User: The target is an RNA-binding protein from Planctomycetota, possibly a single domain of it: MLIVDAYNVLHVTGILPPELAGLDAPDLADLVAASRWGRHQAVILCDGTRPKEMRAVERGLVRVTYAGGGRSADAAIEAMVNESSHPRRITVVSNDRAVQRSGKRRGAKILGADEFLRQLATDAARAPRSKRSVAKREHGPLTDKQVDAWLRYFGIDPTE

The starting design is an 85-residue minibinder: ETLRLTLLADGRVRVTDADGRRVEGAFAFFDEDENMIWVEEPNRPAYLIVINDPAQMARLKAGEAVEVETDGRRVTVTQRRAARQ

Here is the predicted structure of the unmutated complex.
């Protein structure tokens, strides 16, 4: 299972290029579902409370959820890892060192936000362009230009 | 108030009230490997339901309802399997 610290991933300004400013948790869920991670249960865990008007976000096995009640995502991530009988099957995505240490203590795998986003960009660029240009919005929130800008920001060659 | 959680395929969970109506703003999912249910309700912290008692697991797999009380919330869990063949 993948557990994503959504605030940490989305609010580290040095990770996302300006063309992707305003990427939100539902957009992240679309990107994760289209990636190598879309074949696994994945939880995009947000701080605070779900907005009242927001519908449930489920993209196959990928889900957006909220810690609720003023609780941080960090505490919710720790609870999920601590309650797991198989913590070595969990991958936690965060640059927060306290979150990383709490996960490693239980034997969970740690993935930095930079490497995670790099994987998402790479996988988004490998999506079939002919199918993507026709049904692009069904498979992800980004245009071809945005994907190319994202790859350039990480210094990744868009050659497939 | 009582919530009803119906465990579905692929970790999906239907959240309904005692009358069988969907609860607005509620969301849940189920990790089958961990027997762990994450529950979001309006106006409260999300919480975990872990079903590790072998007797409760056996009842759930048999299609029986299992009642759990956590943080002053009464929750009824049932499991629906699509496999009929």

Where do they meet?

Advisor: The binder lays its β-sheet against a target surface made of strands bearing Val43, Arg63 and Thr65, a helix bearing Ala76, Ala79, Met80 and Glu83, and the surrounding loops. All structures and binding effects described here come from computation, not from measurement.

User: The first step makes two replacements in the binder, Glu34→Gln and Pro45→Arg. What happens?

Advisor: Both are loop positions. Glu34 hydrogen-bonds to the target's Ser84, His86 and the Ser85 backbone, while Pro45 rests on its Gly69. Predicted affinity is far lower than at the start, and the binder has no reliable placement. Losing the acid's charge or the proline's rigidity could be responsible, but the pair cannot be separated.

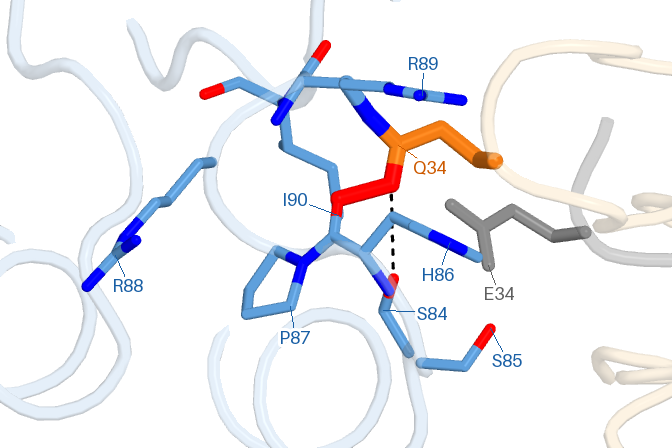
Glu34→Gln near the target's Ser84, Ser85 and His86, with the old side chain gray, the new one orange and target residues blue. Here and below, any dashes link polar atoms that lie close in one sampled model; the text goes by what most predictions agree on, which may be fewer bonds.

User: What about Glu34→Tyr with Leu48→Ile?

Advisor: Glu34 has those same hydrogen bonds, and Leu48, on a binder strand, lies against Ala79 and Glu83 of the target helix. This pair has lower predicted affinity than the start. Ile48 keeps both partners and adds Met80, but Tyr34 finds no lasting contact. The lost hydrogen bonds may be the cost, though isoleucine's different shape could also contribute.

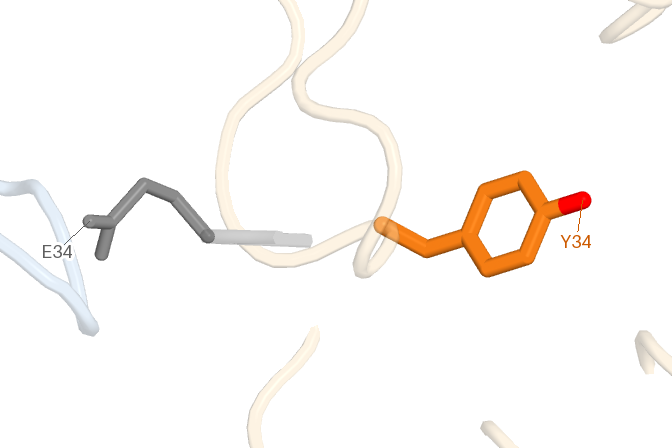
Glu34→Tyr, with no target residue close enough to be drawn.

User: And Phe30→Thr with Asp31→Leu?

Advisor: On the binder's third strand, Phe30 grazes the target's Gln41 and Asp31 leans on its Met1. The modelled affinity comes out much lower, with no dependable bound arrangement. Such modest contacts hardly explain that; removing an aromatic ring and a charge together may disturb the binder's own sheet.

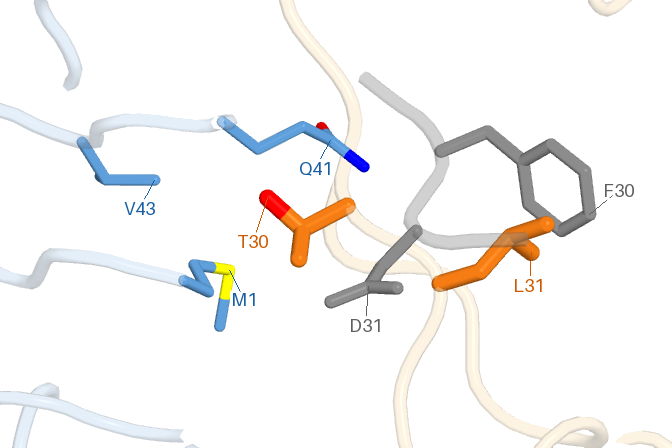
Phe30→Thr and Asp31→Leu near the target's Met1, Gln41 and Val43.

User: How does Pro42→Val fare?

Advisor: Pro42 sits in a binder loop and makes no consistent contact with the target. With valine, predicted affinity is higher, and this becomes the best design so far. Val42 makes no consistent contact either, but the interface shifts elsewhere. The binder's Glu32 backbone gains a hydrogen bond to Gln41, its Met36 meets Met80, and its Ala46 settles against Ala67. Meanwhile its Arg12 stops packing on Glu58 and its Pro45 leaves Gly69. Removing proline's backbone constraint may let the sheet seat differently.

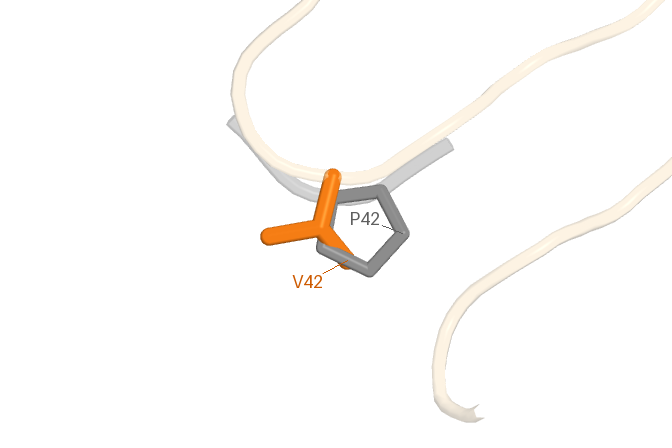
Pro42→Val, with no target residue near enough to show.

User: With Val42 carried forward, what do Asp31→Glu and Leu48→Met do?

Advisor: In this design Asp31 only brushes the target's Met1 and Gln41, while Leu48 covers Ala79, Met80 and Glu83. The result is lower predicted affinity than the best design so far. Glu31 now packs against its two neighbors, Met48 keeps leucine's partners, and a few contacts appear elsewhere. However, the binder's Trp38 loses its hydrogen bond to Thr65, Glu32 loses its bond to Gln41, and Met36 leaves Glu83. The longer side chains may nudge the sheet out of position.

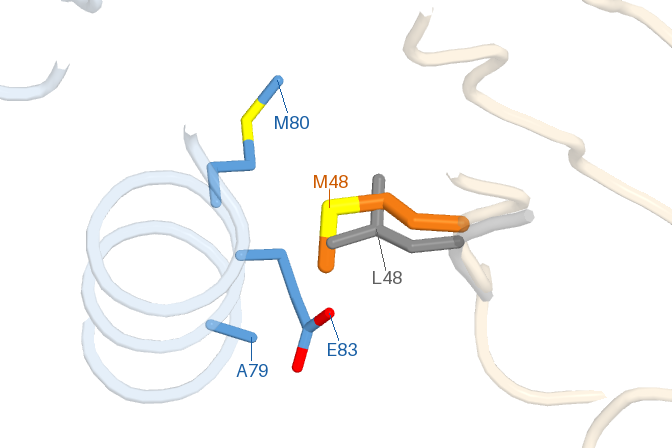
Leu48→Met beside the target's Ala79, Met80 and Glu83.

User: What if the replacement is Trp38→Gln alone?

Advisor: Trp38, on the binder's fourth strand, touches the target's Leu45, Thr65, Ala76 and Met80 and hydrogen-bonds to Thr65. Predicted affinity is far lower, and no credible complex emerges. Glutamine can donate a hydrogen bond, but it probably cannot replace the broad ring that spans this largely nonpolar patch between strands and helix.

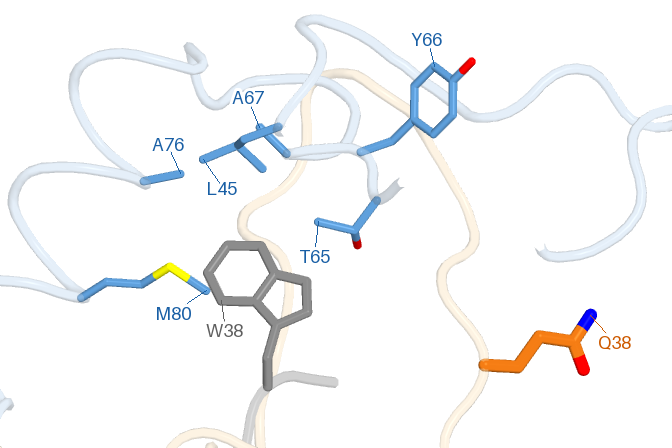
Trp38→Gln among the target's Leu45, Thr65, Ala76 and Met80.

User: How about Phe29→Leu with Tyr47→Glu?

Advisor: The binder's Phe29 nestles among the target's Val43, Arg63, Thr65 and Met80, whereas Tyr47, on another strand, just skims Arg71. Together the replacements give a much lower computed affinity and leave the binder's position uncertain. Leucine is nonpolar but may fill the space less well than a flat ring, although Glu47 could share the blame.

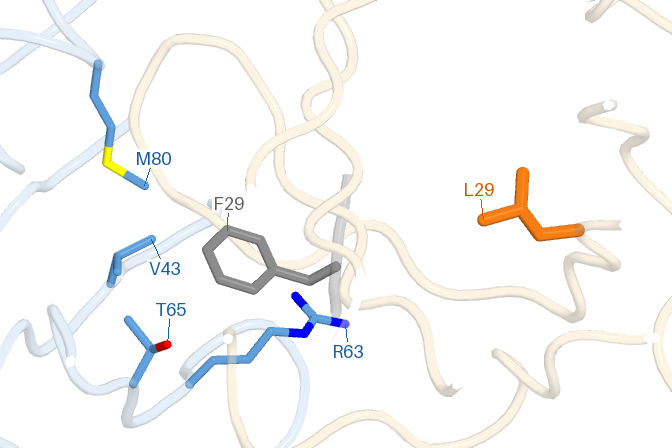
Phe29→Leu near the target's Val43, Arg63, Thr65 and Met80.

User: And Phe29→Ile with Glu34→Asp?

Advisor: Phe29 has the same partners, while Glu34 no longer touches the target steadily in the best design so far. Here too the predicted affinity is far lower, without a trustworthy binding mode. Since Phe29 has the contacts to lose, its ring is the likelier cause, but this step does not isolate it.

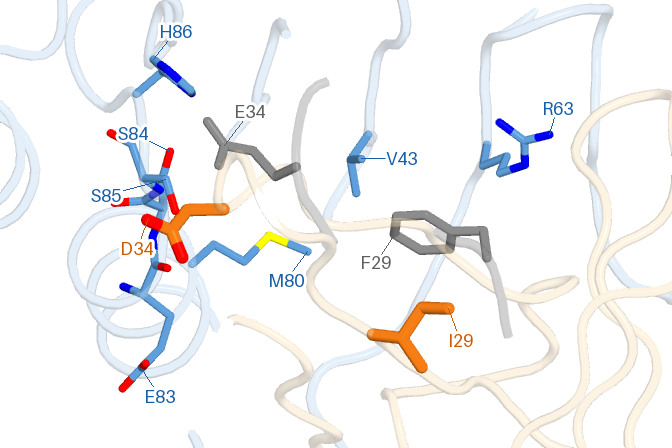
Phe29→Ile and Glu34→Asp, with the target's Val43, Arg63, Met80 and His86.

User: What does Glu40→Asp do?

Advisor: From the binder's fourth strand, Glu40 forms a salt bridge with the target's Arg50, hydrogen-bonds to Thr65 and the Tyr66 backbone, and packs against Tyr66. Aspartate leaves predicted affinity much lower, and the binder cannot be placed with confidence. The charge is unchanged and the side chain is one carbon shorter, which suggests that this polar network depends on reach.

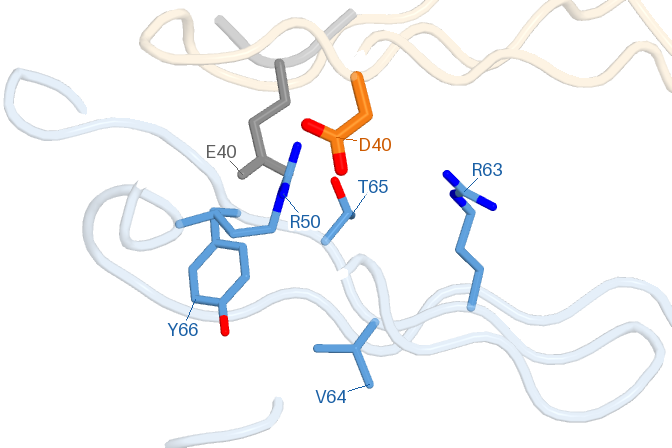
Glu40→Asp near the target's Arg50, Thr65 and Tyr66.

User: What about Phe29→Tyr by itself?

Advisor: Phe29 starts out against the target's Val43, Arg63, Thr65 and Met80. Affinity is predicted to be far lower with tyrosine. The new ring keeps the first three partners but loses Met80. The binder's Phe27 picks up Arg50, while its Asp10 leaves Leu61 and the backbones of Phe30 and Glu32 lose their hydrogen bonds to Gln41. The added hydroxyl may be too bulky or too polar for this spot, displacing the strand.

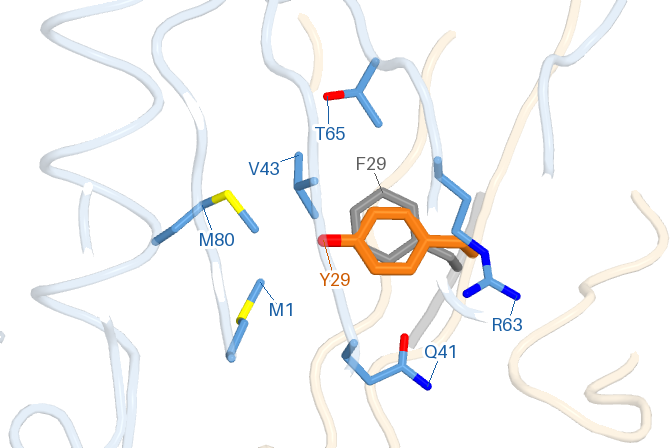
Phe29→Tyr among the target's Val43, Arg63, Thr65 and Met80.

User: How do Asp33→Gly and Ala46→Arg turn out?

Advisor: Both are in binder loops. Asp33 lightly touches the target's His86 and Arg89. Ala46 packs on Ala67, and its backbone hydrogen-bonds to the Ala67 backbone and to Arg71. This variant's modelled affinity is much lower, with no convincing docked structure. Arginine might crowd that close approach and repel Arg71, or glycine might loosen the other loop.

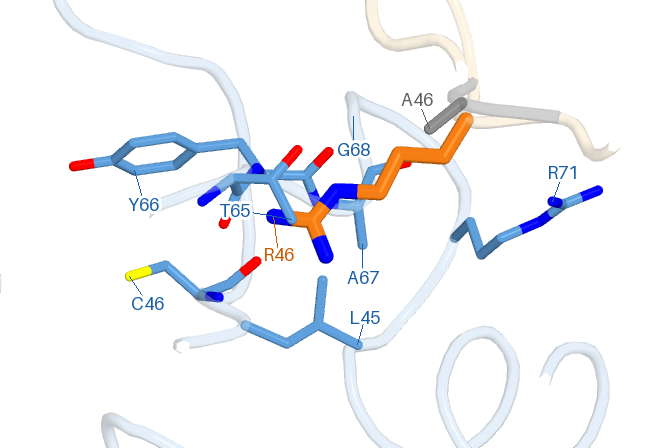
Ala46→Arg near the target's Tyr66, Ala67, Gly68 and Arg71.

User: And Phe29→Glu?

Advisor: This replaces the ring lying against the target's Val43, Arg63, Thr65 and Met80. Far lower predicted affinity follows, and the complex is poorly defined. Although Arg63 offers an opposite charge, a carboxylate probably suits Val43 and Met80 badly. Taken with the leucine, isoleucine and tyrosine variants, this suggests a site that favors both phenylalanine's shape and its nonpolar character.

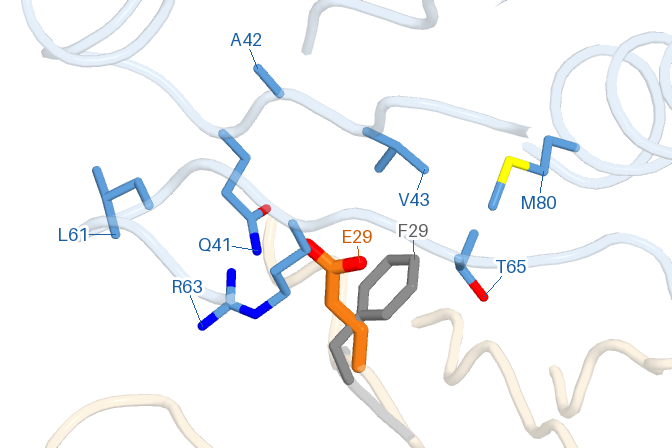
Phe29→Glu near the target's Val43, Arg63, Thr65 and Met80.

User: What comes of Ala46→Ser with Met57→Arg?

Advisor: Ala46 lies against the target's Ala67, with backbone hydrogen bonds to it and Arg71. Met57, in the binder's helix, has no regular contact with the target. Predicted affinity is higher, making this the best design so far. Ser46 keeps alanine's contacts and adds a hydrogen bond to the target's Tyr66 backbone, and the binder's Asp33 gains a salt bridge with Arg89. A small hydroxyl plausibly fits this close backbone approach. Arg57 stays off the interface, but an indirect contribution cannot be excluded.

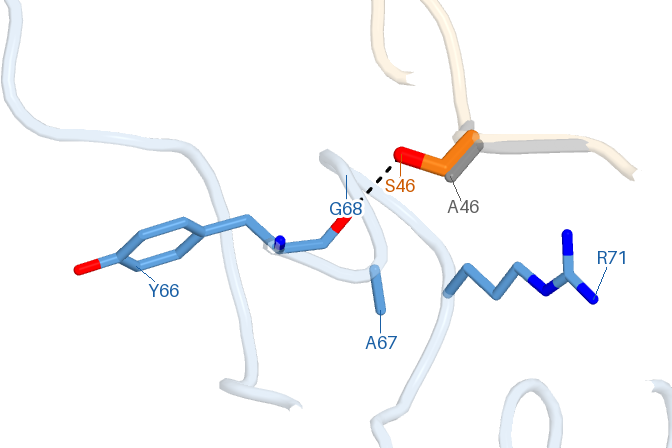
Ala46→Ser beside the target's Tyr66, Ala67, Gly68 and Arg71.

User: Keeping Val42, Ser46 and Arg57, what about Trp38→Ile with Arg44→Thr?

Advisor: Trp38 still spans the target's Leu45, Thr65, Ala76 and Met80, and Arg44, in a binder loop, only grazes Gly68. Against the best design so far, computed affinity is far lower, and no reliable placement is found. Isoleucine is nonpolar but smaller, and its side chain cannot hydrogen-bond to Thr65. That seems the likelier cause, though Thr44 is not tested separately.

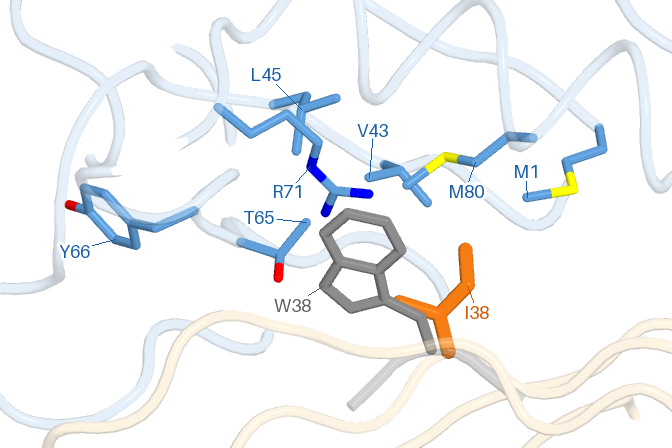
Trp38→Ile near the target's Leu45, Thr65 and Met80.

User: Does Trp38→Gln behave differently in this newer design?

Advisor: The tryptophan has the same packing and the same hydrogen bond to the target's Thr65 as before. Once more, predicted affinity is much lower and the binder's position is unresolved. The contacts gained at Ser46 and Asp33 apparently cannot make up for the missing ring.

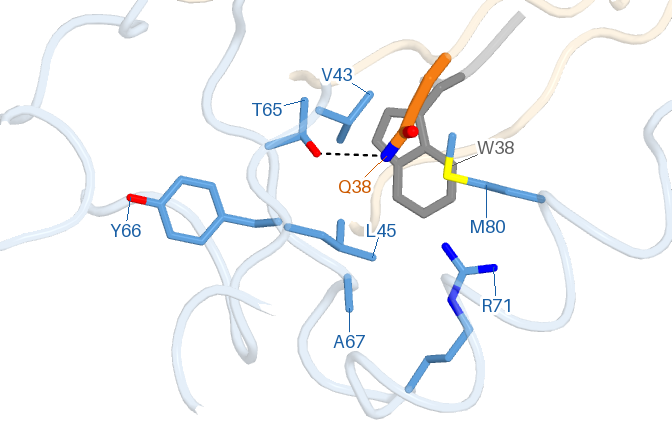
Trp38→Gln with the target's Leu45, Thr65, Tyr66 and Met80.

User: And Trp38→Ser?

Advisor: The replaced ring again covers the target's Leu45, Thr65, Ala76 and Met80. Serine gives far lower predicted affinity and no dependable complex. It would leave most of that patch uncovered, so insufficient ring-like bulk is an explanation that fits all three residues tried here.

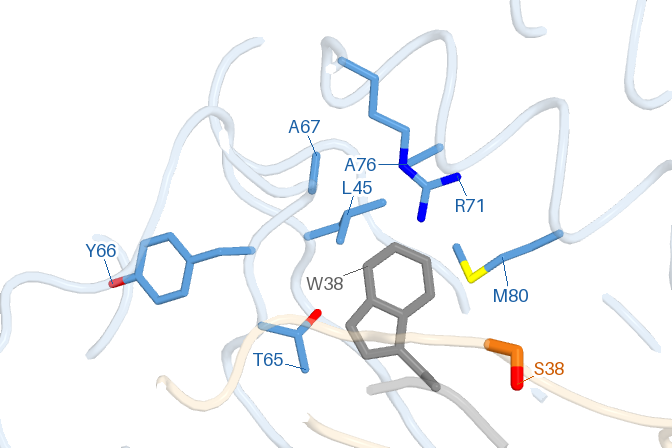
Trp38→Ser near the target's Leu45, Thr65, Ala76 and Met80.

User: What does Arg44→Gln do?

Advisor: The binder's Arg44 makes only glancing contact with the target's Gly68. Predicted affinity is about the same, and the best design so far keeps its arginine. Gln44 brushes Gly68 just as lightly, so the positive charge appears to matter little at this edge.

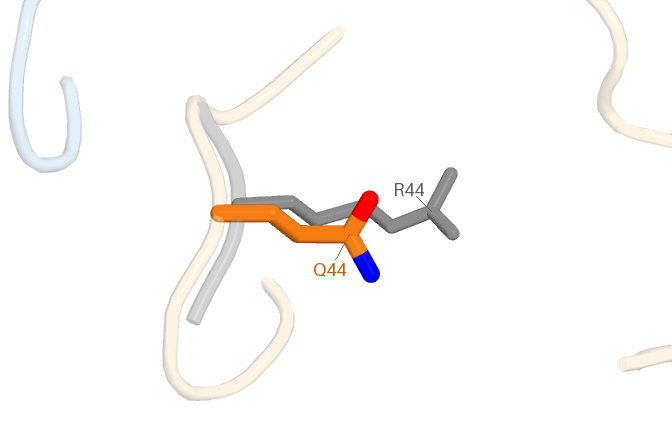
Arg44→Gln, with no target residue close enough to appear.

User: Which design is best overall?

Advisor: The one carrying Pro42→Val, Ala46→Ser and Met57→Arg. Its predicted affinity is far higher than the starting design's, and its interface is modelled with confidence. Its sequence is: ETLRLTLLADGRVRVTDADGRRVEGAFAFFDEDENMIWVEEVNRPSYLIVINDPAQRARLKAGEAVEVETDGRRVTVTQRRAARQ

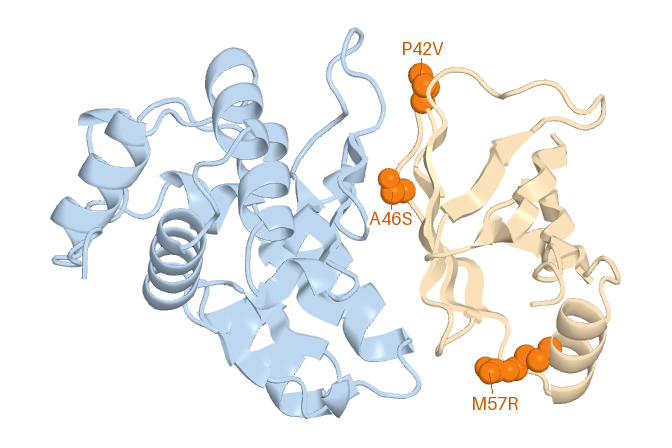
The whole final complex, with the target pale blue, the binder pale orange and the side chains that differ from the start as orange spheres.

User: So what does this target want from a binder?

Advisor: The predictions favor a sheet presenting two aromatic side chains and a long acid. Phenylalanine at binder position 29 fits among the target's Val43, Arg63, Thr65 and Met80. Tryptophan at 38 covers Leu45, Ala76 and Met80 while hydrogen-bonding to Thr65. Glutamate at 40 reaches Arg50, Thr65 and the Tyr66 backbone.

Around these, the favored design has a small serine at 46 against the target's Tyr66 and Ala67, nonpolar Met36 and Leu48 on the target helix, and Asp33 paired with Arg89. Phe27 also packs against the target, though no step tests it. Away from the interface, valine is preferred to proline at 42, and position 44 accepts arginine or glutamine.

The predictions argue against shrinking either aromatic residue, adding a hydroxyl or a charge at 29, and shortening the acid at 40. A bulky positive residue at 46 also looks risky, although that evidence comes only from a paired replacement.